A minibinder against an SRPBCC domain-containing protein from Corynebacterium

A phenylalanine stood out from a helix of the target, an SRPBCC domain-containing protein from Corynebacterium, near a strand with backbone groups available for pairing. A 63-residue minibinder lay across both. All structures and binding outcomes here were computed, not measured in any assay.

Target sequence: MGDISFTYVSFIFGVGPERVFEALTTPSDIEVYMLGTGPSSSWGTGDTVLWKSDAAGEFEDLGQKVTGVVPGEYVEYTWHPIQPMHRPLFSSDEDFEAALSERTTVRWSMEPFEDDGMAGTVLRLRHSGFDSPDSVMLQGVGDGWAFFVSSLKSYLERQA

Starting binder: MREYIEEEKEVPFPKEFLELVEEKGEEEAVEELAYYYLKRGYDVAYIQLKNGIPTLKVVRLRR

Computed backbone of the complex, before any changes:
Amino acid sequence: MGDISFTYVSFIFGVGPERVFEALTTPSDIEVYMLGTGPSSSWGTGDTVLWKSDAAGEFEDLGQKVTGVVPGEYVEYTWHPIQPMHRPLFSSDEDFEAALSERTTVRWSMEPFEDDGMAGTVLRLRHSGFDSPDSVMLQGVGDGWAFFVSSLKSYLERQA
Amino acid sequence: MREYIEEEKEVPFPKEFLELVEEKGEEEAVEELAYYYLKRGYDVAYIQLKNGIPTLKVVRLRR
């Protein structure tokens, strides 16, 4: 529906794309770098992605599905839409109702790199499908993604 | 989450960057500039519009 998207880029040194993919899809890894939050799925195309929004809470089915996956190359899933609890963030019922229809997608992609004796993985996180630059969902995820990508990089590089 | 970000800065687009865009395309040019900063301790780079102007942002977490 929407055509607004944002991409986050990181370089994860000393770690191959297969390990990055594993960390994005394995519960014991995710729990660490997402601080007890984040996804759980069987990671086949069409599978449900459950999301845990609070470390003390539970995994919930918020309507997210895997839309594509190629181990070591990418994993893509739908993002959950605005929820009823978000109503206070809107100035009118009309704006809130319009926001309920926004559908966005998250894609993690990875590829190897090598440069002058340095090697690792280029990681790209693309969150797409926003209706406008002023999307409430867009504003809500921006800094969170920067944190999670940084946390993932730090986590993997410490193990390498 | 917000309070974990230690530093965020605008990355300049030097004259050499425009030449790199012509040579390799915008995506690879941005990635190469990001790589320069990531080698120097930053964790992630992304494009953000600031007053309608594209700005490359680089971020690192507090330690």

In the starting model, the binder's Met1, Tyr4 and Leu61 gathered around that phenylalanine, Phe147. Its second strand paired with the target's Val9, and its second helix covered the target's Phe11. Each mutant was made from the current lead, initially this design, and compared with it.

For binding to the target, M1Y+I5L+D43W was predicted to be detrimental. The binder's Asp43 had made a backbone hydrogen bond with the target's Ser10 and rested against Ser150 and Lys153. Tryptophan kept only Lys153, a loss that Tyr1's added contact with the target's Gly144 apparently did not offset.

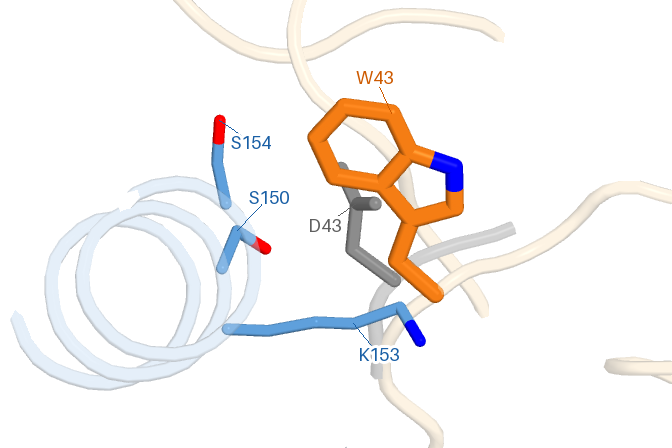
D43W near the target's Ser150, Lys153 and Ser154, with the old side chain gray, the new one orange and target residues blue. The close-ups each come from a single predicted structure, whose polar contacts are dashed; some don't hold up in repeat predictions, and the text doesn't count them.

Next came Y46N+I47V, which hurt predicted binding. The binder's Tyr46 had lain against the target's Tyr8 and Ala146, whereas the smaller, polar asparagine only grazed Thr7. Position 47 was marginal before and after, so the missing ring was the likelier cause.

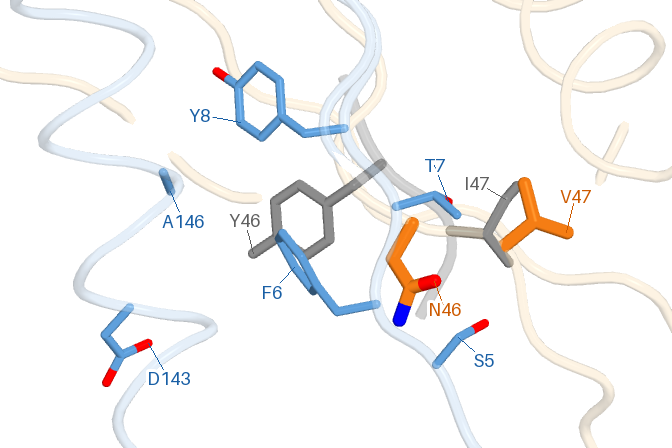
Y46N+I47V beside the target's Thr7, Tyr8 and Ala146.

With I5F+I47T, predicted binding went up. The binder's Phe5 reached the target's Phe147, where isoleucine had held nothing steadily. Thr47 paired backbones with the target's Thr7 and also hydrogen-bonded to that backbone, probably through its hydroxyl, while the binder's Glu26 engaged Thr7 and Arg126. Either edit could have helped, and this mutant became the current lead.

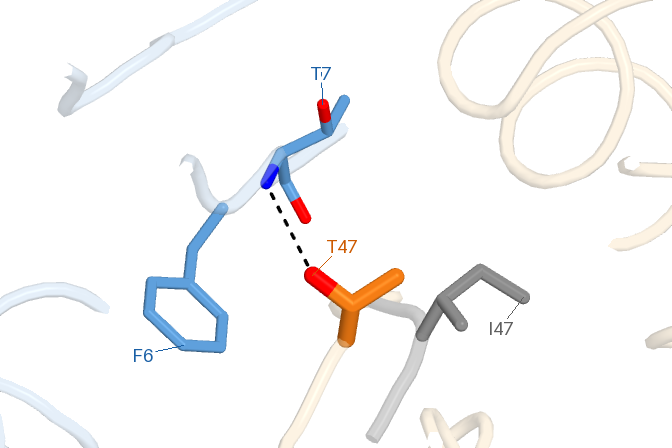
I47T beside the target's Phe6 and Thr7.

For M1L+Y4F, the computed verdict was neutral. The binder's Leu1 met the target's Asp143 and Phe147 just as methionine had. Phe4 added contact with Phe147 without evident benefit, and the lead was unchanged.

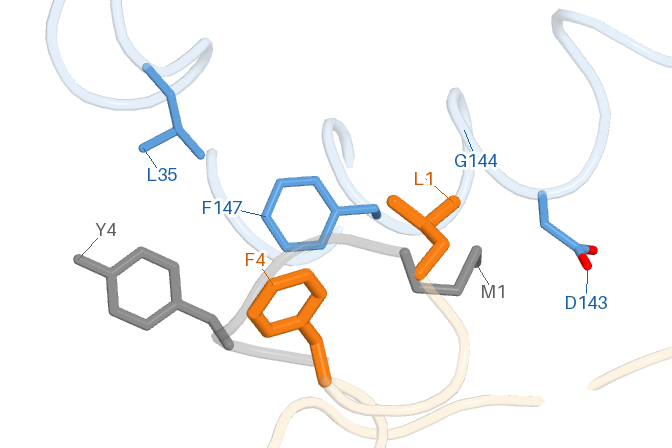
M1L+Y4F near the target's Leu35, Asp143 and Phe147.

According to the prediction, V58I+V59A+R60K made the binder far better at holding the target. The contacts did not explain why: binder positions 58 and 60 had no steady partner, and Ala59 gave up valine's faint touch on the target's Ala146 and Ser150. A smaller residue may have let the binder settle more comfortably. All three edits were carried forward.

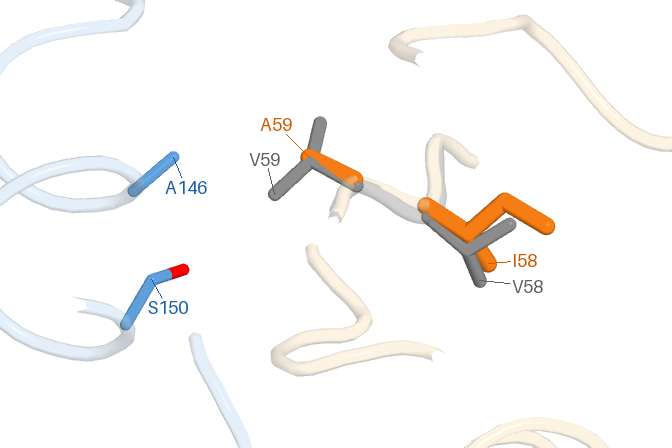
V59A and V58I near the target's Ala146 and Ser150.

In the model, F5I+T47I+I58V was severely detrimental to binding. These reversions removed the binder's ring from the target's Ala146 and Phe147 and broke position 47's hydrogen bonds to the target's Thr7, suggesting that at least one of those anchors mattered.

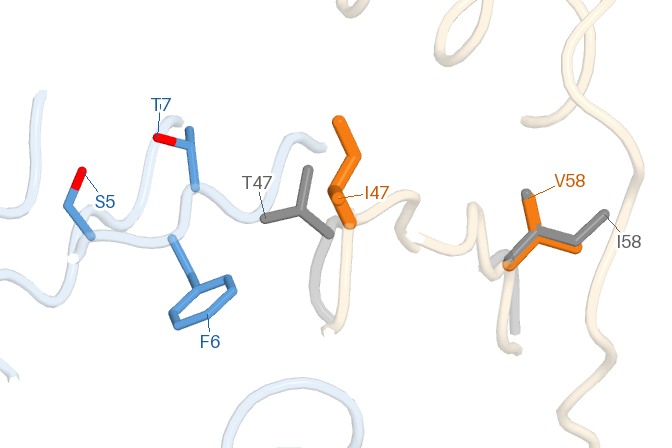
T47I and I58V, with the target's Ser5, Phe6 and Thr7.

Then came E26R+E27D+D43G, which badly hurt predicted binding. The binder's two glutamates had held the target's Thr7, with Glu27 also reaching Arg124, and neither replacement found a steady partner. Flexible Gly43 lost the target's Ser10, Ser150 and Lys153, so both the binder's helix and its strand gave up contacts.

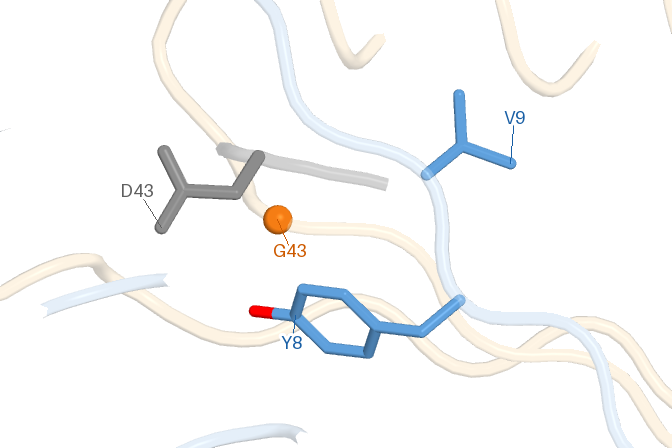
D43G near the target's Tyr8 and Val9, with the old binder laid onto the new pose.

With Y4R+E26I+T47I, expected binding went down. The binder shifted, and its Phe5 left the target's Ala146 and Phe147, although Arg4 still met Phe147. Ile47 kept backbone pairing with the target's Thr7, but neither new isoleucine could offer a side-chain hydrogen bond, a plausible cost.

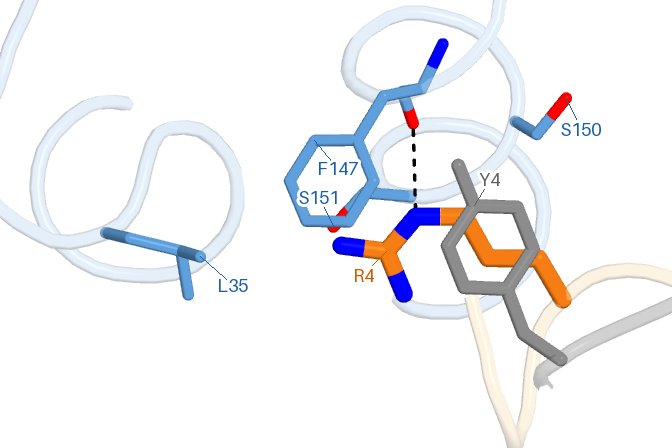
Y4R near the target's Leu35, Phe147 and Ser151, with the old binder laid onto the new pose.

For L38V+K39R+L61M, the computed verdict was favorable. The binder's Arg39 kept lysine's contact with the target's Met118 and added a salt bridge to Asp116, perhaps helped by its broader charged group. Val38 traded the target's Ser10 and Phe11 for Phe13, and Met61 traded Phe147 for Ser151. The credit could not be divided, and this mutant became the current lead.

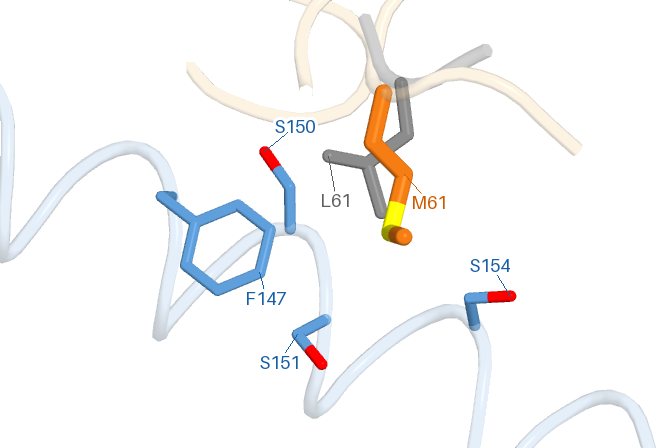
L61M beside the target's Phe147, Ser150 and Ser151.

According to the prediction, E8I+R39K+D43L left the binder far worse at holding the target. Its Ile8 removed a like-charge approach to the target's Asp143, but Lys39 lost the bridge to Asp116, and Leu43 abandoned Ser10 and Lys153 for Tyr8 and Ala146. The binder's strand paired in a shifted register, apparently a poorer one.

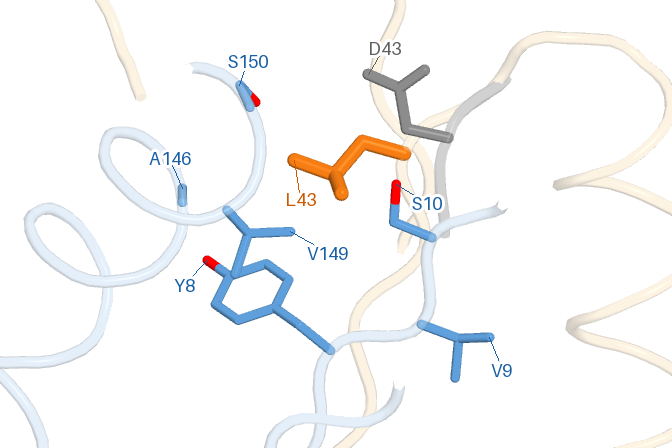
D43L near the target's Tyr8, Ser10 and Ala146, with the old binder laid onto the new pose.

For modelled binding, E26I+V44A was strongly detrimental. The binder's Ile26 lost glutamate's hydrogen bond to the target's Thr7. Ala44 touched the target's Tyr8 in place of Ala146 and Val149, probably being too short to fill the space against that helix.

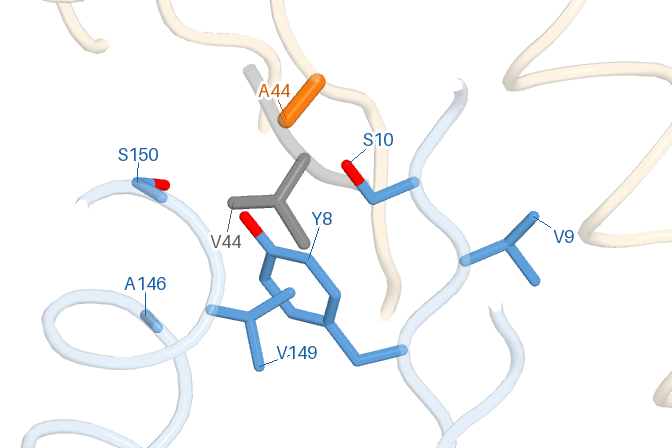
V44A among the target's Tyr8, Ala146 and Val149.

Next was E8A+G52M+R63L, which sharply hurt predicted binding. No reliable arrangement of the complex emerged, so new contacts could not be read. The binder's Gly52 had skimmed the target's Pro133, and its loop may have needed glycine's flexibility, but this was conjecture.

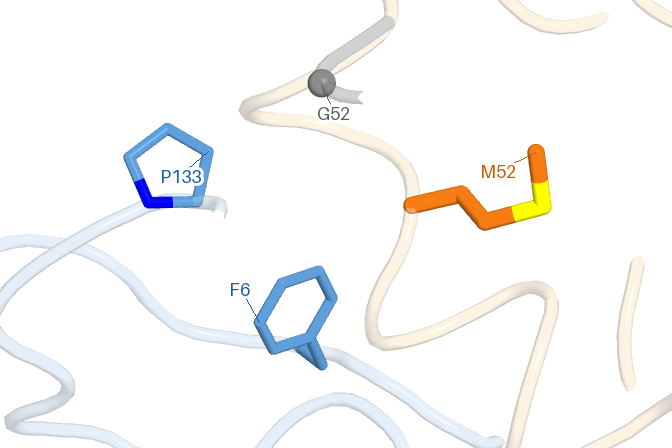
G52M near the target's Phe6 and Pro133, with the mutant laid onto the earlier design's pose.

With E28R+E31D+V44L, predicted binding fell. The binder's Asp31 kept the salt bridge to the target's Arg124 but lost glutamate's contacts with Val9, Phe11 and Val122, presumably for lack of reach. Arg28 paired with the target's Glu111 while nearing the like-charged Arg124. Leu44 touched more of the target, yet the binder's Glu26 let go of Thr7.

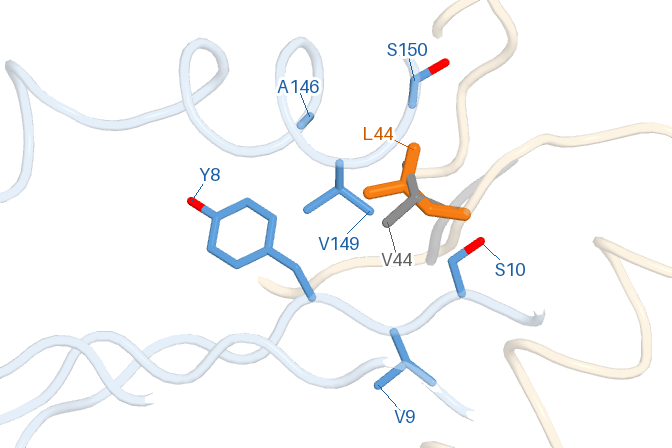
V44L among the target's Tyr8, Ser10, Ala146 and Val149.

For E31M+A45M, the computed verdict was strongly unfavorable. The binder's Met31 still met the target's Val9 and Val122, but lost Phe11 and, being uncharged, the bridge to Arg124. Met45 retained backbone pairing with Val9, though its bulk may have contributed to a shift that took the binder's Phe5 off the target's Phe147.

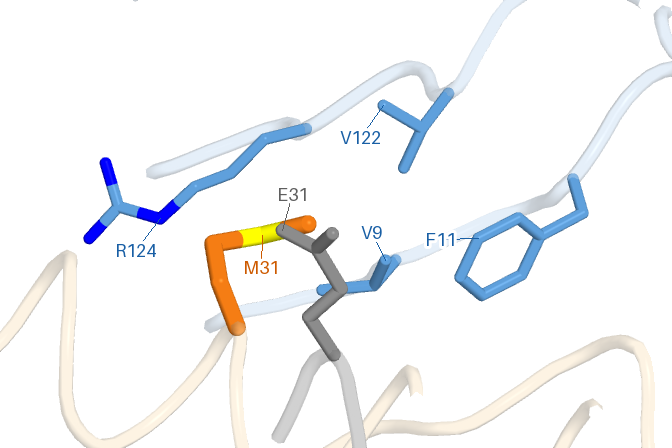
E31M beside the target's Val9, Phe11, Val122 and Arg124.

According to the prediction, F5I+A59V+M61L greatly weakened the binder's hold. Its Val59 gained the target's Ala146 and Leu61 regained Phe147, but Ile5 again found no steady partner. Aliphatic contacts evidently did not replace the ring, or valine crowded the helix.

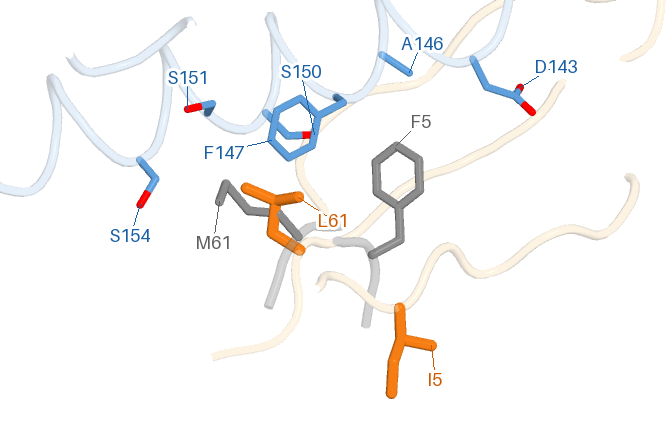
M61L and F5I around the target's Ala146, Phe147 and Ser150.

For binding, E26Y+E31M+V38F was predicted to be highly detrimental, and the model could not place the binder with confidence. The edits removed the acids facing the target's Thr7 and Arg124 and added bulk opposite Phe13, any of which might have unseated the binder's helix.

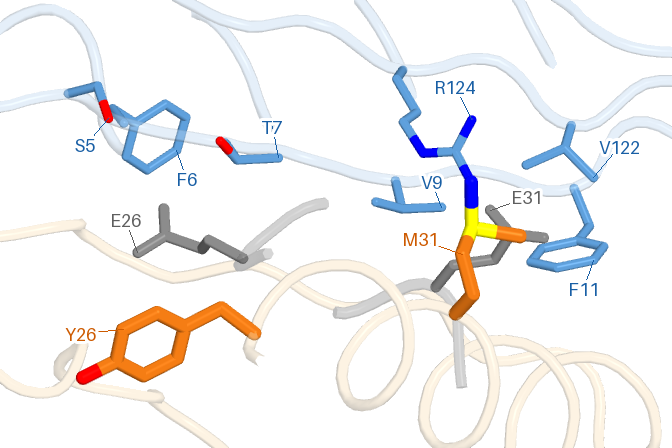
E31M and E26Y near the target's Thr7, Phe11 and Arg124, with the surrounding strand residues.

Then came E26V+E31D, which greatly hurt predicted binding. The binder's Val26 lost the target's Thr7, and Asp31 again kept Arg124 while losing Val9, Phe11 and Val122. New salt bridges elsewhere did not compensate, suggesting that charge pairing could not substitute for close fit.

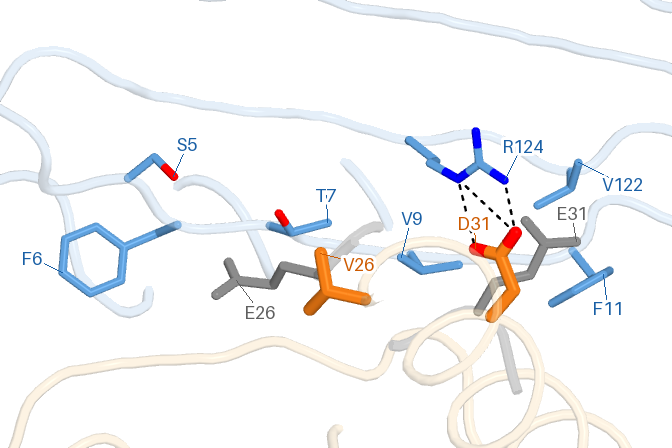
E31D and E26V near the target's Thr7, Val9, Phe11 and Arg124.

With E28Y+Y42M, expected binding dropped steeply. The binder's Glu28 had only brushed the target's Arg124, and position 42 skimmed Lys153 before and after. Elsewhere, the binder's Tyr4 lost the target's Leu35, but such small changes did not account for the result.

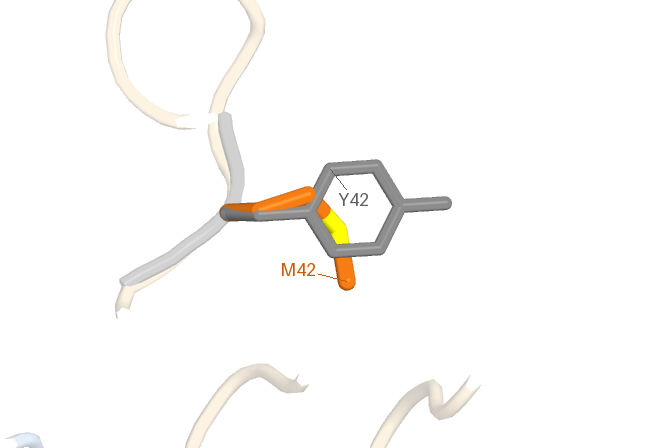
Y42M, with no target residue close enough to be drawn.

The best design overall carried I5F+I47T, V58I+V59A+R60K and L38V+K39R+L61M. It was predicted to bind far better than the start, with a confidently modelled interface.

Final binder: MREYFEEEKEVPFPKEFLELVEEKGEEEAVEELAYYYVRRGYDVAYTQLKNGIPTLKIAKMRR

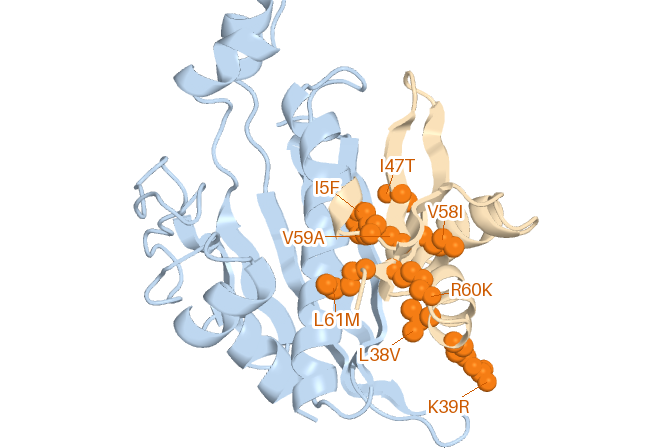
The final complex, with the target pale blue, the binder pale orange and side chains that differ from the start as orange spheres.

Since edits always came in groups, the preferences of single positions remained inferences. Along the target's helix, the predictions favored an aromatic ring at binder position 5 against Phe147, valine at 44 against Ala146 and Val149, tyrosine at 46 against Tyr8, and a small residue at 59. Along the target's strand, they favored backbone pairing through the binder's Ala45 and Thr47, with Asp43 beside the target's Ser10 and Lys153.

On the binder's helix, they favored glutamate at 26 to hydrogen-bond with the target's Thr7, arginine at 39 opposite Asp116, and glutamate at 31, long enough to cover Val9, Phe11 and Val122 while pairing with Arg124. They disfavored removing the rings at 5 and 46, shortening Glu31, and exchanging the binder's acids at 26, 31 and 43 for hydrophobic side chains.